Nanobody variants against Vibrio NifW

The target was the nitrogenase-stabilizing/protective protein NifW from Vibrio, or possibly one domain of it. The site was a mostly helical surface, with hydrophobic side chains lying among polar and charged ones.

Target sequence: MYLELESDFTEQLALLETAEDFLDYFVVDYDPELVEKKHIPLLRLFQKLLVCKPNADYATYQKSLRLAYKQISLGHEPMIAAGGCASCASDCSASGE

Starting nanobody (VHH): QVQLVETGGGLVQPGGSLRLSCTASGFTFDITIMNWVRQAPGKGLEWLSGILWFIGITYYADSVKGRFTISRDNAKNTLYLQMNSLQPDDTAVYFCAKGALLGPRSSELLSGAIWGQGTQVTVSS

Modelled complex:
């Protein structure tokens, strides 16, 4: 059972190419015009939020994508830095509110 | 402009190892799924491996599973393929390719700018 669920999830992840693919798969409501303009910073922020969360499941991916989308929609485009994890807890808490 | 440059090929004896590199430019490498494919003399393209960008999940064709390891370094815009236990049947030109996981659909690679010129790997005594 665990292998079936893990295999199905990881197979679906391999099909997701565009920001819209991720948003649709994780059921995150979005403005199509905003995503068309901001898909690169959205996806980079999404990855940054996941770096601190190894072994994430569907729900964790969904929460991280919602946080990334919310920050982008508010006009926040945090610095793209390799060591951004130092502020992950603070950013996640602020976005979660 | 998309540019992919494969290096690290060469002549190796059966059972040997090689590490291929693919340096990428002209696109956002760090948010792109990457693949390795090969073409043996007189054969079509064969998909070997793929790697996601947002997590460390990797995929392999059955023919190379356990012998080859894909990895990436997003800071260097570089994709790697570690090839161990090489056999004569592994002789081919090896290409990296950008885009969604290719798998059985590797025939769609023939559209120009999504792959490099390749690097020759020859496994022979």
């Amino acid at each position: 059972m665990y292998l079936e669920l893990e295999s199905d999830f990881t197979e679906q992840l391999a099909l997701l190419e565009t920001a819209e693919d991720f948003l649709d798969y994780f059921v995150v409501d979005y403005d199509p015009e905003l995503v068309e303009k901001k898909h690169i910073p959205l996806l980079r922020l999404f990855q940054k939020l996941l770096v601190c969360k190894p072994n994430a499941d569907y729900a964790t991916y969904q929460k991280s994508l919602r946080l990334a989308y919310k920050q982008i929609s508010l006009g926040h485009e945090p610095m793209i830095a390799a060591g951004g994890c130092a502020s992950c807890a603070s950013d996640c808490s602020a976005s979660g509110e | 402009q998309v540019q992919l440059v494969e290096t690290g090929g060469g002549l190796v004896q059966p059972g040997g190892s090689l590490r291929l590199s693919c340096t990428a430019s002209g696109f956002t490498f760090d948010i792109t799924i990457m693949n390795w494919v090969r073409q043996a003399p007189g054969k079509g393209l064969e998909w070997l491996s793929g790697i996601l960008w947002f997590i460390g999940i990797t995929y392999y064709a059955d023919s190379v599973k356990g012998r080859f390891t894909i990895s990436r370094d997003n800071a260097k815009n570089t994709l790697y393929l570690q090839m161990n236990s090489l056999q004569p049947d592994d002789t081919a030109v090896y290409f990296c390719a950008k885009g969604a996981l290719l798998g059985p659909r590797s025939s769609e690679l023939l559209s120009g700018a999504i792959w490099g010129q390749g690097t020759q790997v020859t496994v022979s005594s």

All structures and outcomes here were computed, so every statement about binding is a prediction and not a measurement. Numbering is sequential along each chain and follows no antibody scheme. Each design was made from, and compared with, the best one so far, called the parent.

1. A100P replaced a CDR3 alanine that rested against target Glu17. The design came out behind in the prediction, and alanine stayed. The nanobody could not be placed with confidence; proline may have forced an unsuitable backbone shape near the base of the loop.

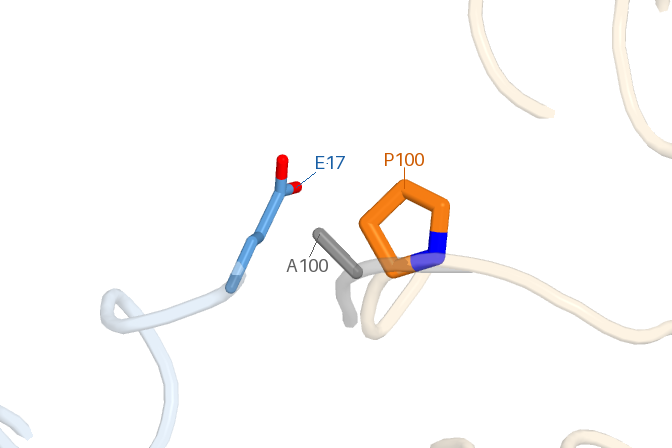
A100P beside target Glu17, with the old side chain in gray, the new one in orange and the target in blue. Only one of the repeated predictions is pictured each time, with dashes for its possible hydrogen bonds; a bond that most other predictions lack is treated as absent in the text.

2. G103R put arginine at a CDR3 glycine that had no consistent contact with the target. This design came out ahead in the prediction and became the parent. Arg103 lay against target Leu15, while contact with target Ala14 passed from binder Leu101 to Leu102. A less flexible loop or the added positive charge may have helped.

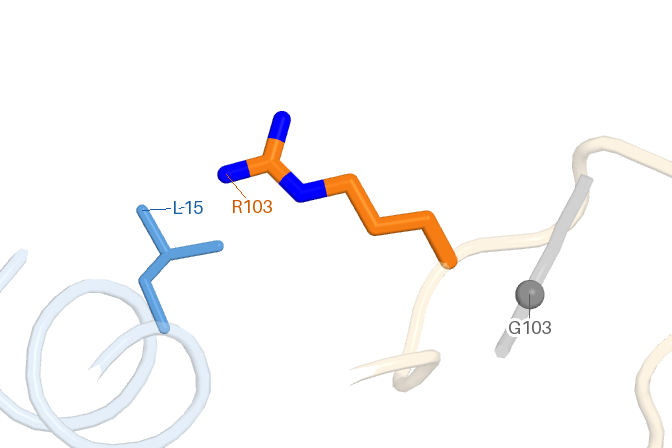
G103R shown with target Leu15.

3. L52N exchanged a CDR2 leucine, which touched target Ala14, for a polar residue of similar size. It fell far behind in the prediction and was dropped. No reliable pose emerged, perhaps because an amide is costly to bury against a nonpolar patch without hydrogen-bond partners.

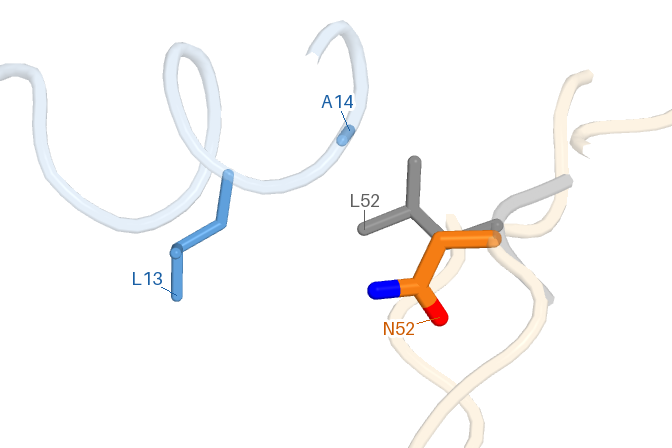
L52N beside target Leu13 and Ala14.

4. A100F enlarged the CDR3 alanine, which in this parent touched target Leu15. The prediction put it far behind, so alanine remained. The model found no convincing placement. Taken with the proline result, this suggested a position suited to a small residue with an ordinary backbone.

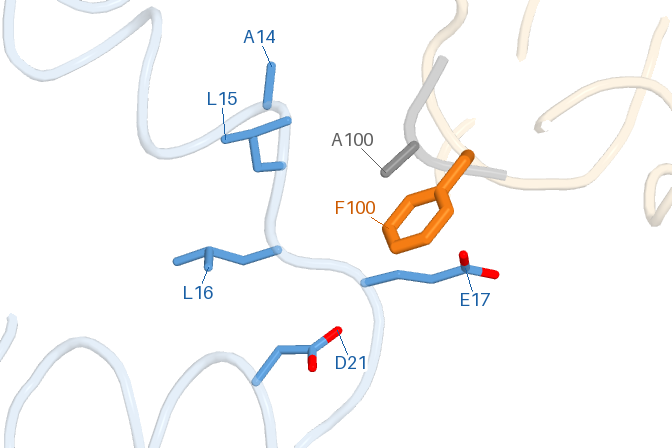
A100F among target Ala14, Leu15, Leu16, Glu17 and Asp21.

5. R103K swapped the arginine lying on target Leu15 for another basic residue. The design came out about level, and the parent kept arginine. Lys103 made no lasting contact, while binder Leu52 picked up target Leu13. The earlier gain over glycine therefore probably did not depend on touching Leu15.

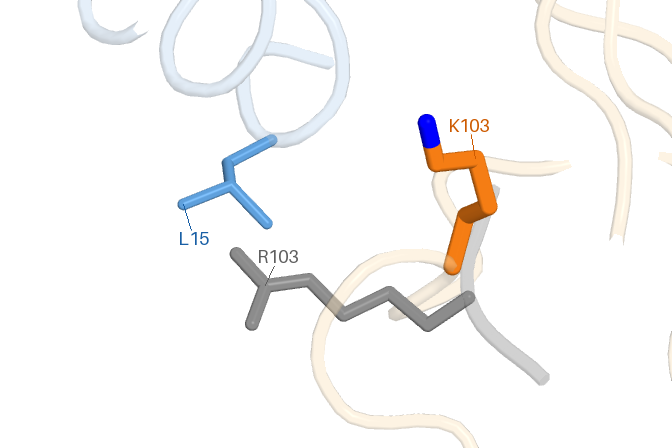
R103K next to target Leu15.

6. L102Y replaced the CDR3 leucine that sat on target Ala14. It came out ahead in the prediction and was carried forward. Tyr102 sat on the same alanine, so no new partner explained the gain, though a broad ring may have covered that surface better.

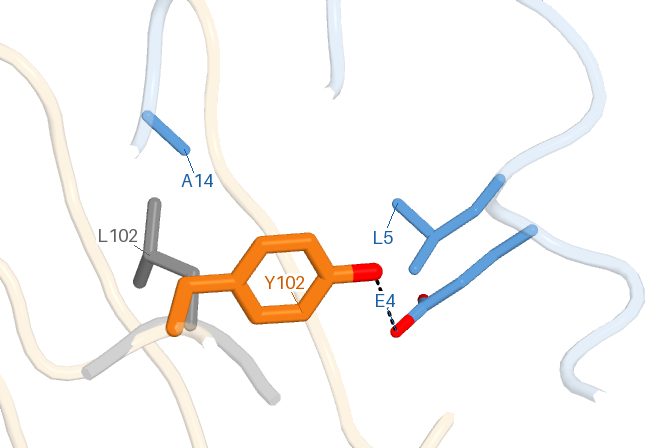
L102Y with target Glu4, Leu5 and Ala14.

7. D30K reversed the charge of a CDR1 aspartate that formed a salt bridge with target Arg44. The design landed far behind the parent in the prediction and was discarded. Its pose was uncertain, most likely because an attraction to the arginine had become a repulsion.

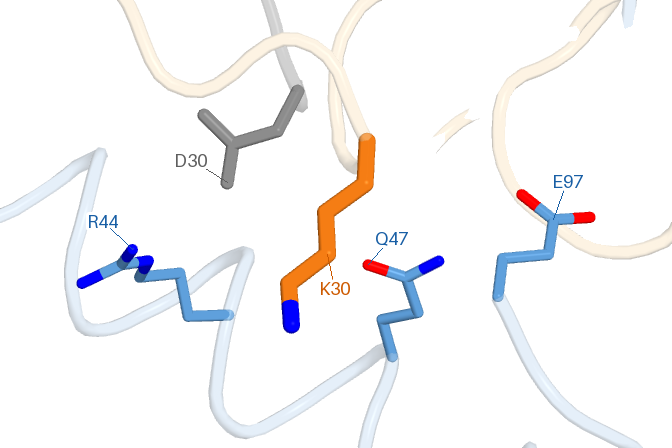
D30K with target Arg44, Gln47 and Glu97.

8. I55G removed a CDR2 side chain that leaned on target Tyr61. This came out ahead in the prediction and became the parent. Gly55 only grazed Tyr61; binder Ile31 gained target Arg44, and binder Phe54 lost target Gln47. Glycine may have relieved crowding or allowed an easier turn in the loop, outweighing the packing it gave up.

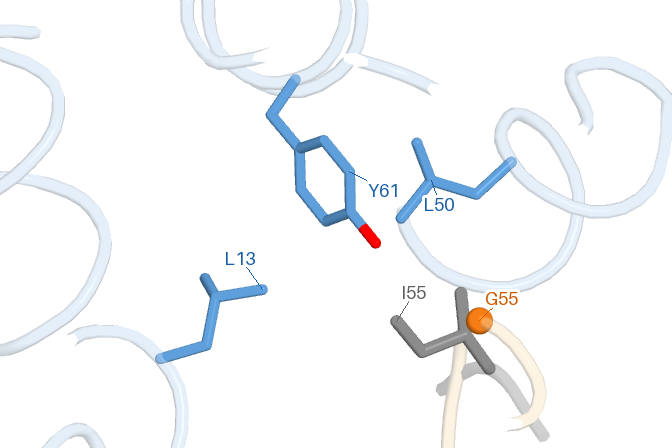
I55G near target Leu13, Leu50 and Tyr61.

9. F54Q replaced the CDR2 phenylalanine nestled among target Leu13, Phe22, Leu50 and Tyr61. The prediction left it far behind, and the parent stood. No dependable pose was found. A polar amide was presumably a poor substitute inside this hydrophobic pocket.

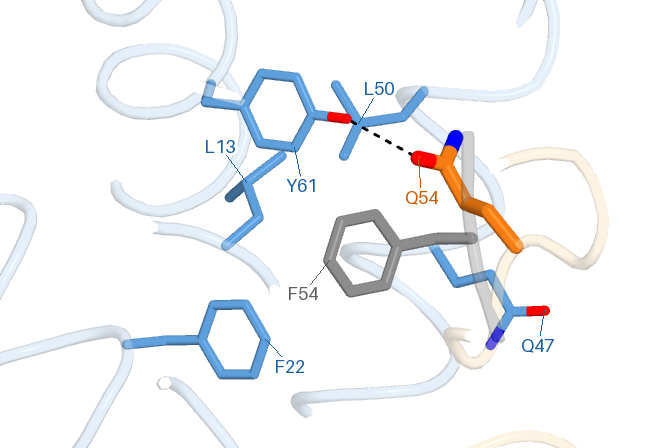
F54Q amid target Leu13, Phe22, Gln47, Leu50 and Tyr61.

10. I33M changed a CDR1 isoleucine that only brushed target Ala14 and Leu16. It finished about even with the parent and was not kept. Met33 did settle against Ala14, probably through its longer reach, but that contact brought no clear predicted benefit.

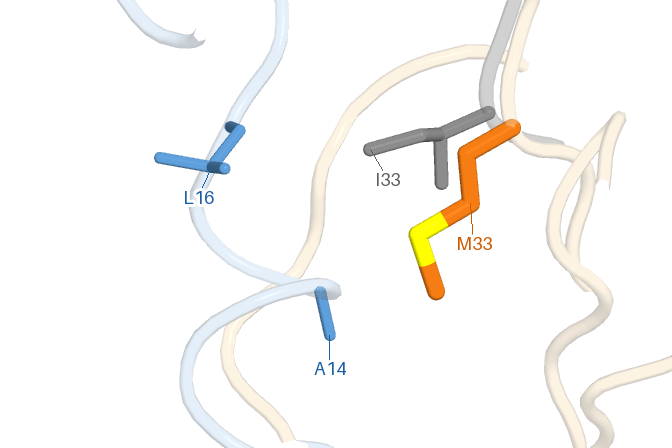
I33M beside target Ala14 and Leu16.

11. T28P+F54I+Y102P altered every CDR. Binder Thr28 had touched target Ile40, Phe54 had filled the hydrophobic pocket, and Tyr102 had covered target Ala14. The combination came out level in the prediction, leaving the parent unchanged. Pro28 kept Ile40, and Ile54 met target Phe22, Phe46, Gln47 and Tyr61. Pro102 lost hold of Ala14, which binder Leu52 and Leu101 now touched. Gains and losses may have cancelled.

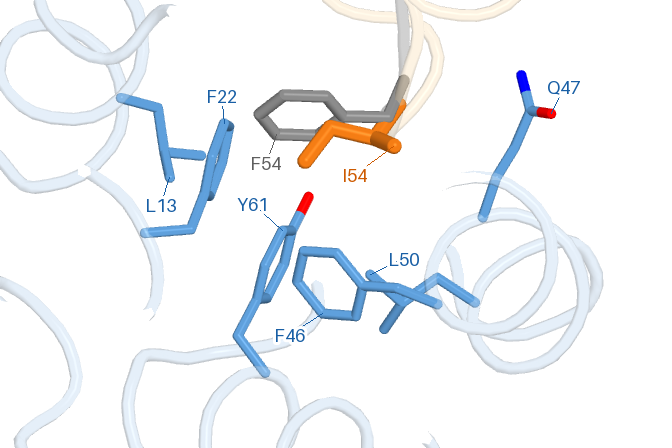
F54I with target Leu13, Phe22, Phe46, Gln47, Leu50 and Tyr61.

12. Y59I replaced a CDR2 tyrosine that hydrogen-bonded to the backbone of target Thr10 and lay against Thr10 and Ala14. The prediction was essentially unchanged, and tyrosine stayed. Ile59 retained only the packing on Thr10, while binder Ile33 and Leu52 took up Ala14. The hydrogen bond thus seemed dispensable when neighbouring packing could compensate.

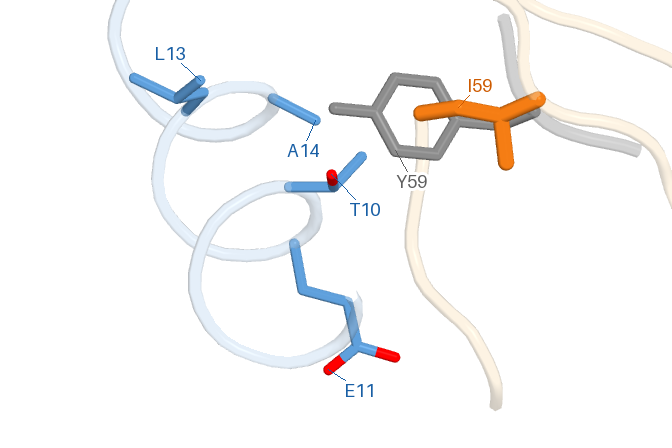
Y59I alongside target Thr10, Glu11, Leu13 and Ala14.

13. W53H shrank the CDR2 tryptophan that spanned target Phe22, Leu43 and Gln47 and made a backbone hydrogen bond to Gln47. It came out far behind in the prediction and was set aside. His53 held only Phe22. Binder Phe54 traded target Leu13 for Gln47, and binder Ile33 and Leu52 gained target Ala14. The smaller, more polar ring apparently could not cover the same surface.

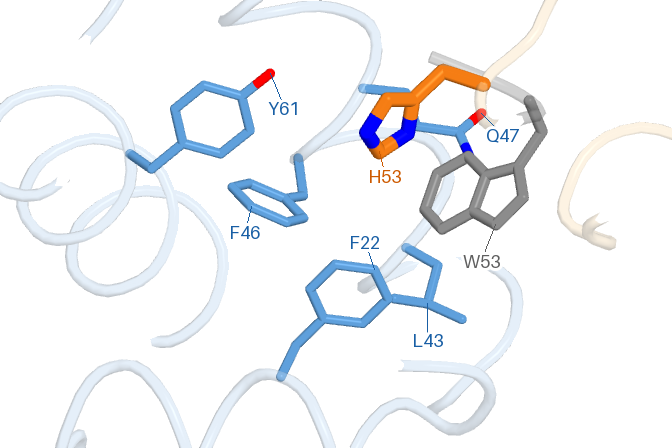
W53H with target Phe22, Leu43, Phe46, Gln47 and Tyr61.

14. I33M+F54I+G112D changed the isoleucine that skimmed target Ala14 and Leu16, the phenylalanine in the pocket, and a CDR3 glycine with no regular target contact. The design came out ahead in the prediction and became the parent. Met33 rested on Ala14, Ile54 lay among target Phe46, Gln47, Leu50 and Tyr61, and Asp112 found no stable partner. No single replacement could take the credit: I33M had been neutral alone, and the others were never tried singly.

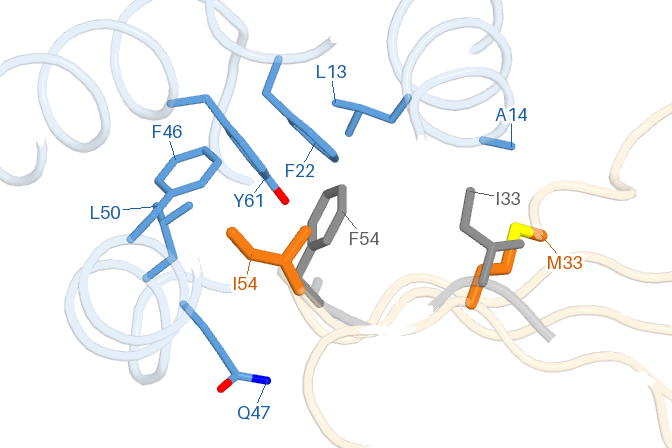
I33M+F54I with target Leu13, Ala14, Phe22, Phe46, Gln47, Leu50 and Tyr61.

15. D30Q neutralized the aspartate, which now made a backbone hydrogen bond to target Gln47 as well as its salt bridge to Arg44. This design fell behind in the prediction, and aspartate was retained. Gln30 hydrogen-bonded to both residues, kept the backbone bond and packed against Gln47. Those neutral interactions apparently did not make up for the lost charge pairing.

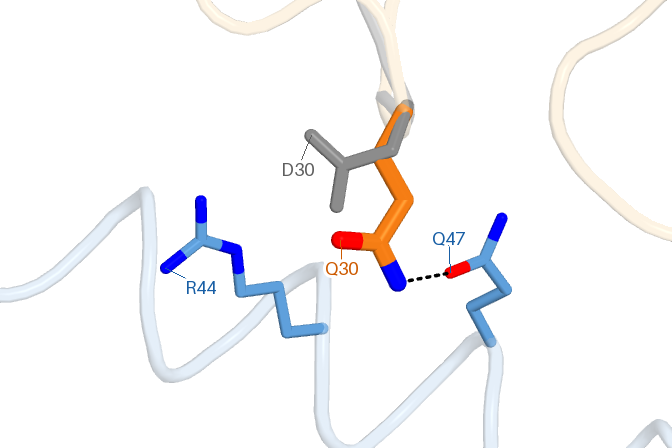
D30Q beside target Arg44 and Gln47.

16. L52G+Y59G+R103S trimmed side chains in CDR2 and CDR3. Leu52 had touched target Leu13, Tyr59 had engaged target Thr10 and Ala14, and Arg103 in this parent formed a salt bridge with target Glu11. The design came out far behind in the prediction and was dropped. The pose shifted, neither glycine held a contact, and Ser103 merely grazed target Tyr2. Binder Ile54 traded target Gln47 for Phe22, binder Ile57 gained Leu13 and Ala14, and binder Tyr102 lost Glu11 and Ala14. Loss of CDR2 bulk was a plausible cause, but the effects could not be separated.

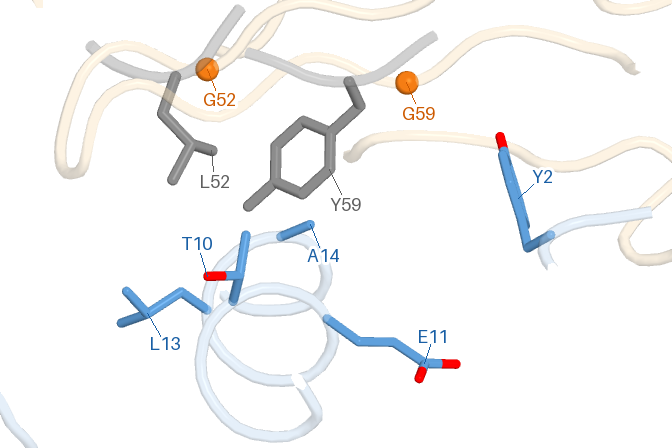
L52G+Y59G with target Tyr2, Thr10, Glu11, Leu13 and Ala14.

17. D30L+I31T+R103K replaced the aspartate paired with target Arg44, the CDR1 isoleucine lying on target Ile40, Leu43 and Arg44, and the arginine paired with target Glu11. The prediction placed it far behind, and the parent stood. Leu30 simply leaned on Arg44, Thr31 hardly reached Leu43, and Lys103 had no settled partner, although binder Leu52 gained target Ala14. The loss of charge pairing and nonpolar packing in CDR1 probably mattered most.

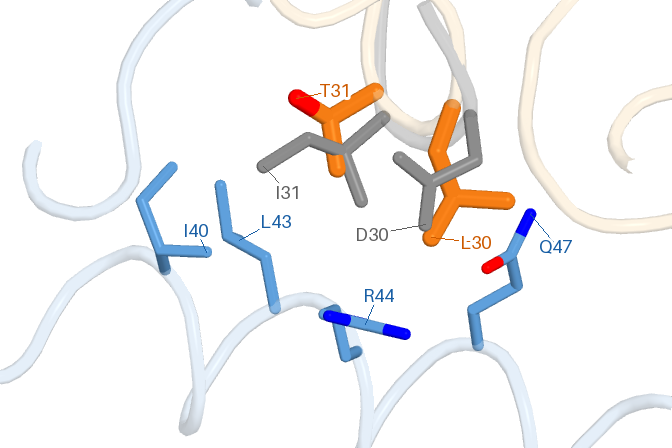
D30L+I31T with target Ile40, Leu43, Arg44 and Gln47.

18. R103K alone replaced the arginine bridging to target Glu11. It came out about level in the prediction, and arginine stayed. Lys103 again made no persistent contact, suggesting that this salt bridge added little and that the preceding design had suffered mainly from its CDR1 replacements.

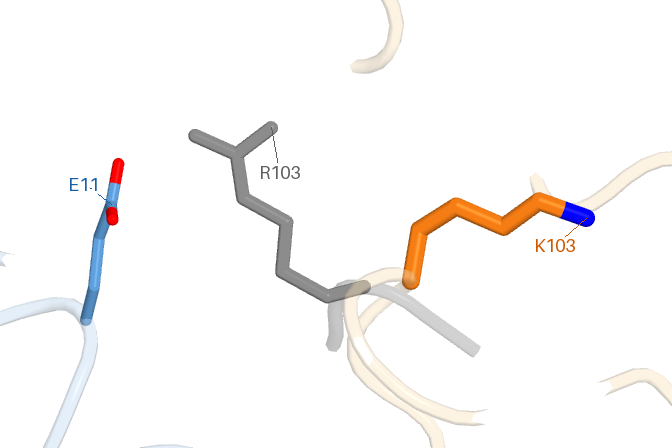
R103K next to target Glu11.

19. D30T put a short, neutral side chain in place of the aspartate engaging target Arg44 and Gln47. The design came out far behind in the prediction and was not kept. Thr30 hydrogen-bonded to Arg44 and preserved the backbone bond to Gln47, while binder Tyr102 moved from target Glu11 to Leu15. As with glutamine, a hydrogen bond seemed no substitute for a negative charge.

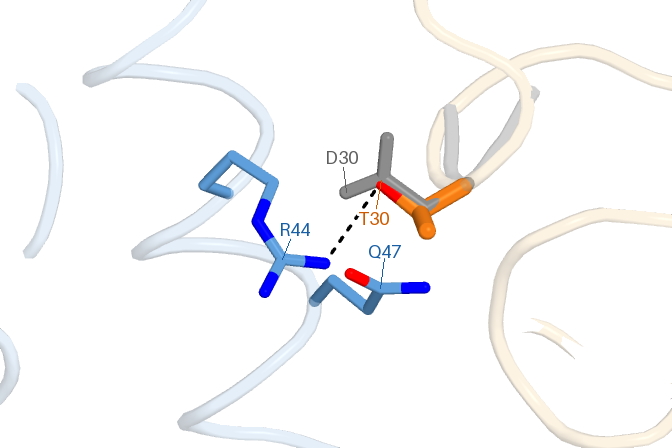
D30T beside target Arg44 and Gln47.

The best overall was design 14, which carried I33M+F54I+I55G+L102Y+G103R+G112D. It came out far ahead of the starting nanobody in the prediction, with a confidently modelled interface.

Final sequence: QVQLVETGGGLVQPGGSLRLSCTASGFTFDITMMNWVRQAPGKGLEWLSGILWIGGITYYADSVKGRFTISRDNAKNTLYLQMNSLQPDDTAVYFCAKGALYRPRSSELLSDAIWGQGTQVTVSS

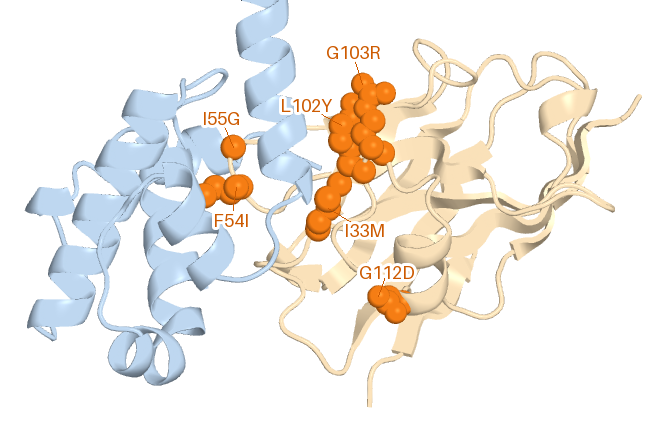
The whole final complex, with the target in pale blue, the binder in pale orange and side chains that differ from the start as orange spheres.

Against this target, the predictions favored an interface carried by CDR1 and CDR2. Binder position 30 called for a negative charge, supplied by aspartate, opposite target Arg44. Trp53 provided a large aromatic surface across target Phe22, Leu43 and Gln47. Position 54 needed a hydrophobic side chain, phenylalanine or isoleucine, in the pocket by target Leu50 and Tyr61, and nonpolar Leu52 suited the patch at target Leu13 and Ala14. Binder Ile31 probably contributed packing too, though it was never changed alone.

Around that core, the predictions favored glycine at binder position 55, alanine at 100, tyrosine at 102, and arginine or lysine at 103. Position 33 accepted isoleucine or methionine, and position 59 tyrosine or isoleucine. They disfavored a neutral or positive residue at 30, polar amides at 52 or 54, a smaller ring at 53, proline or a bulky ring at 100, and trimming 52, 59 and 103 together.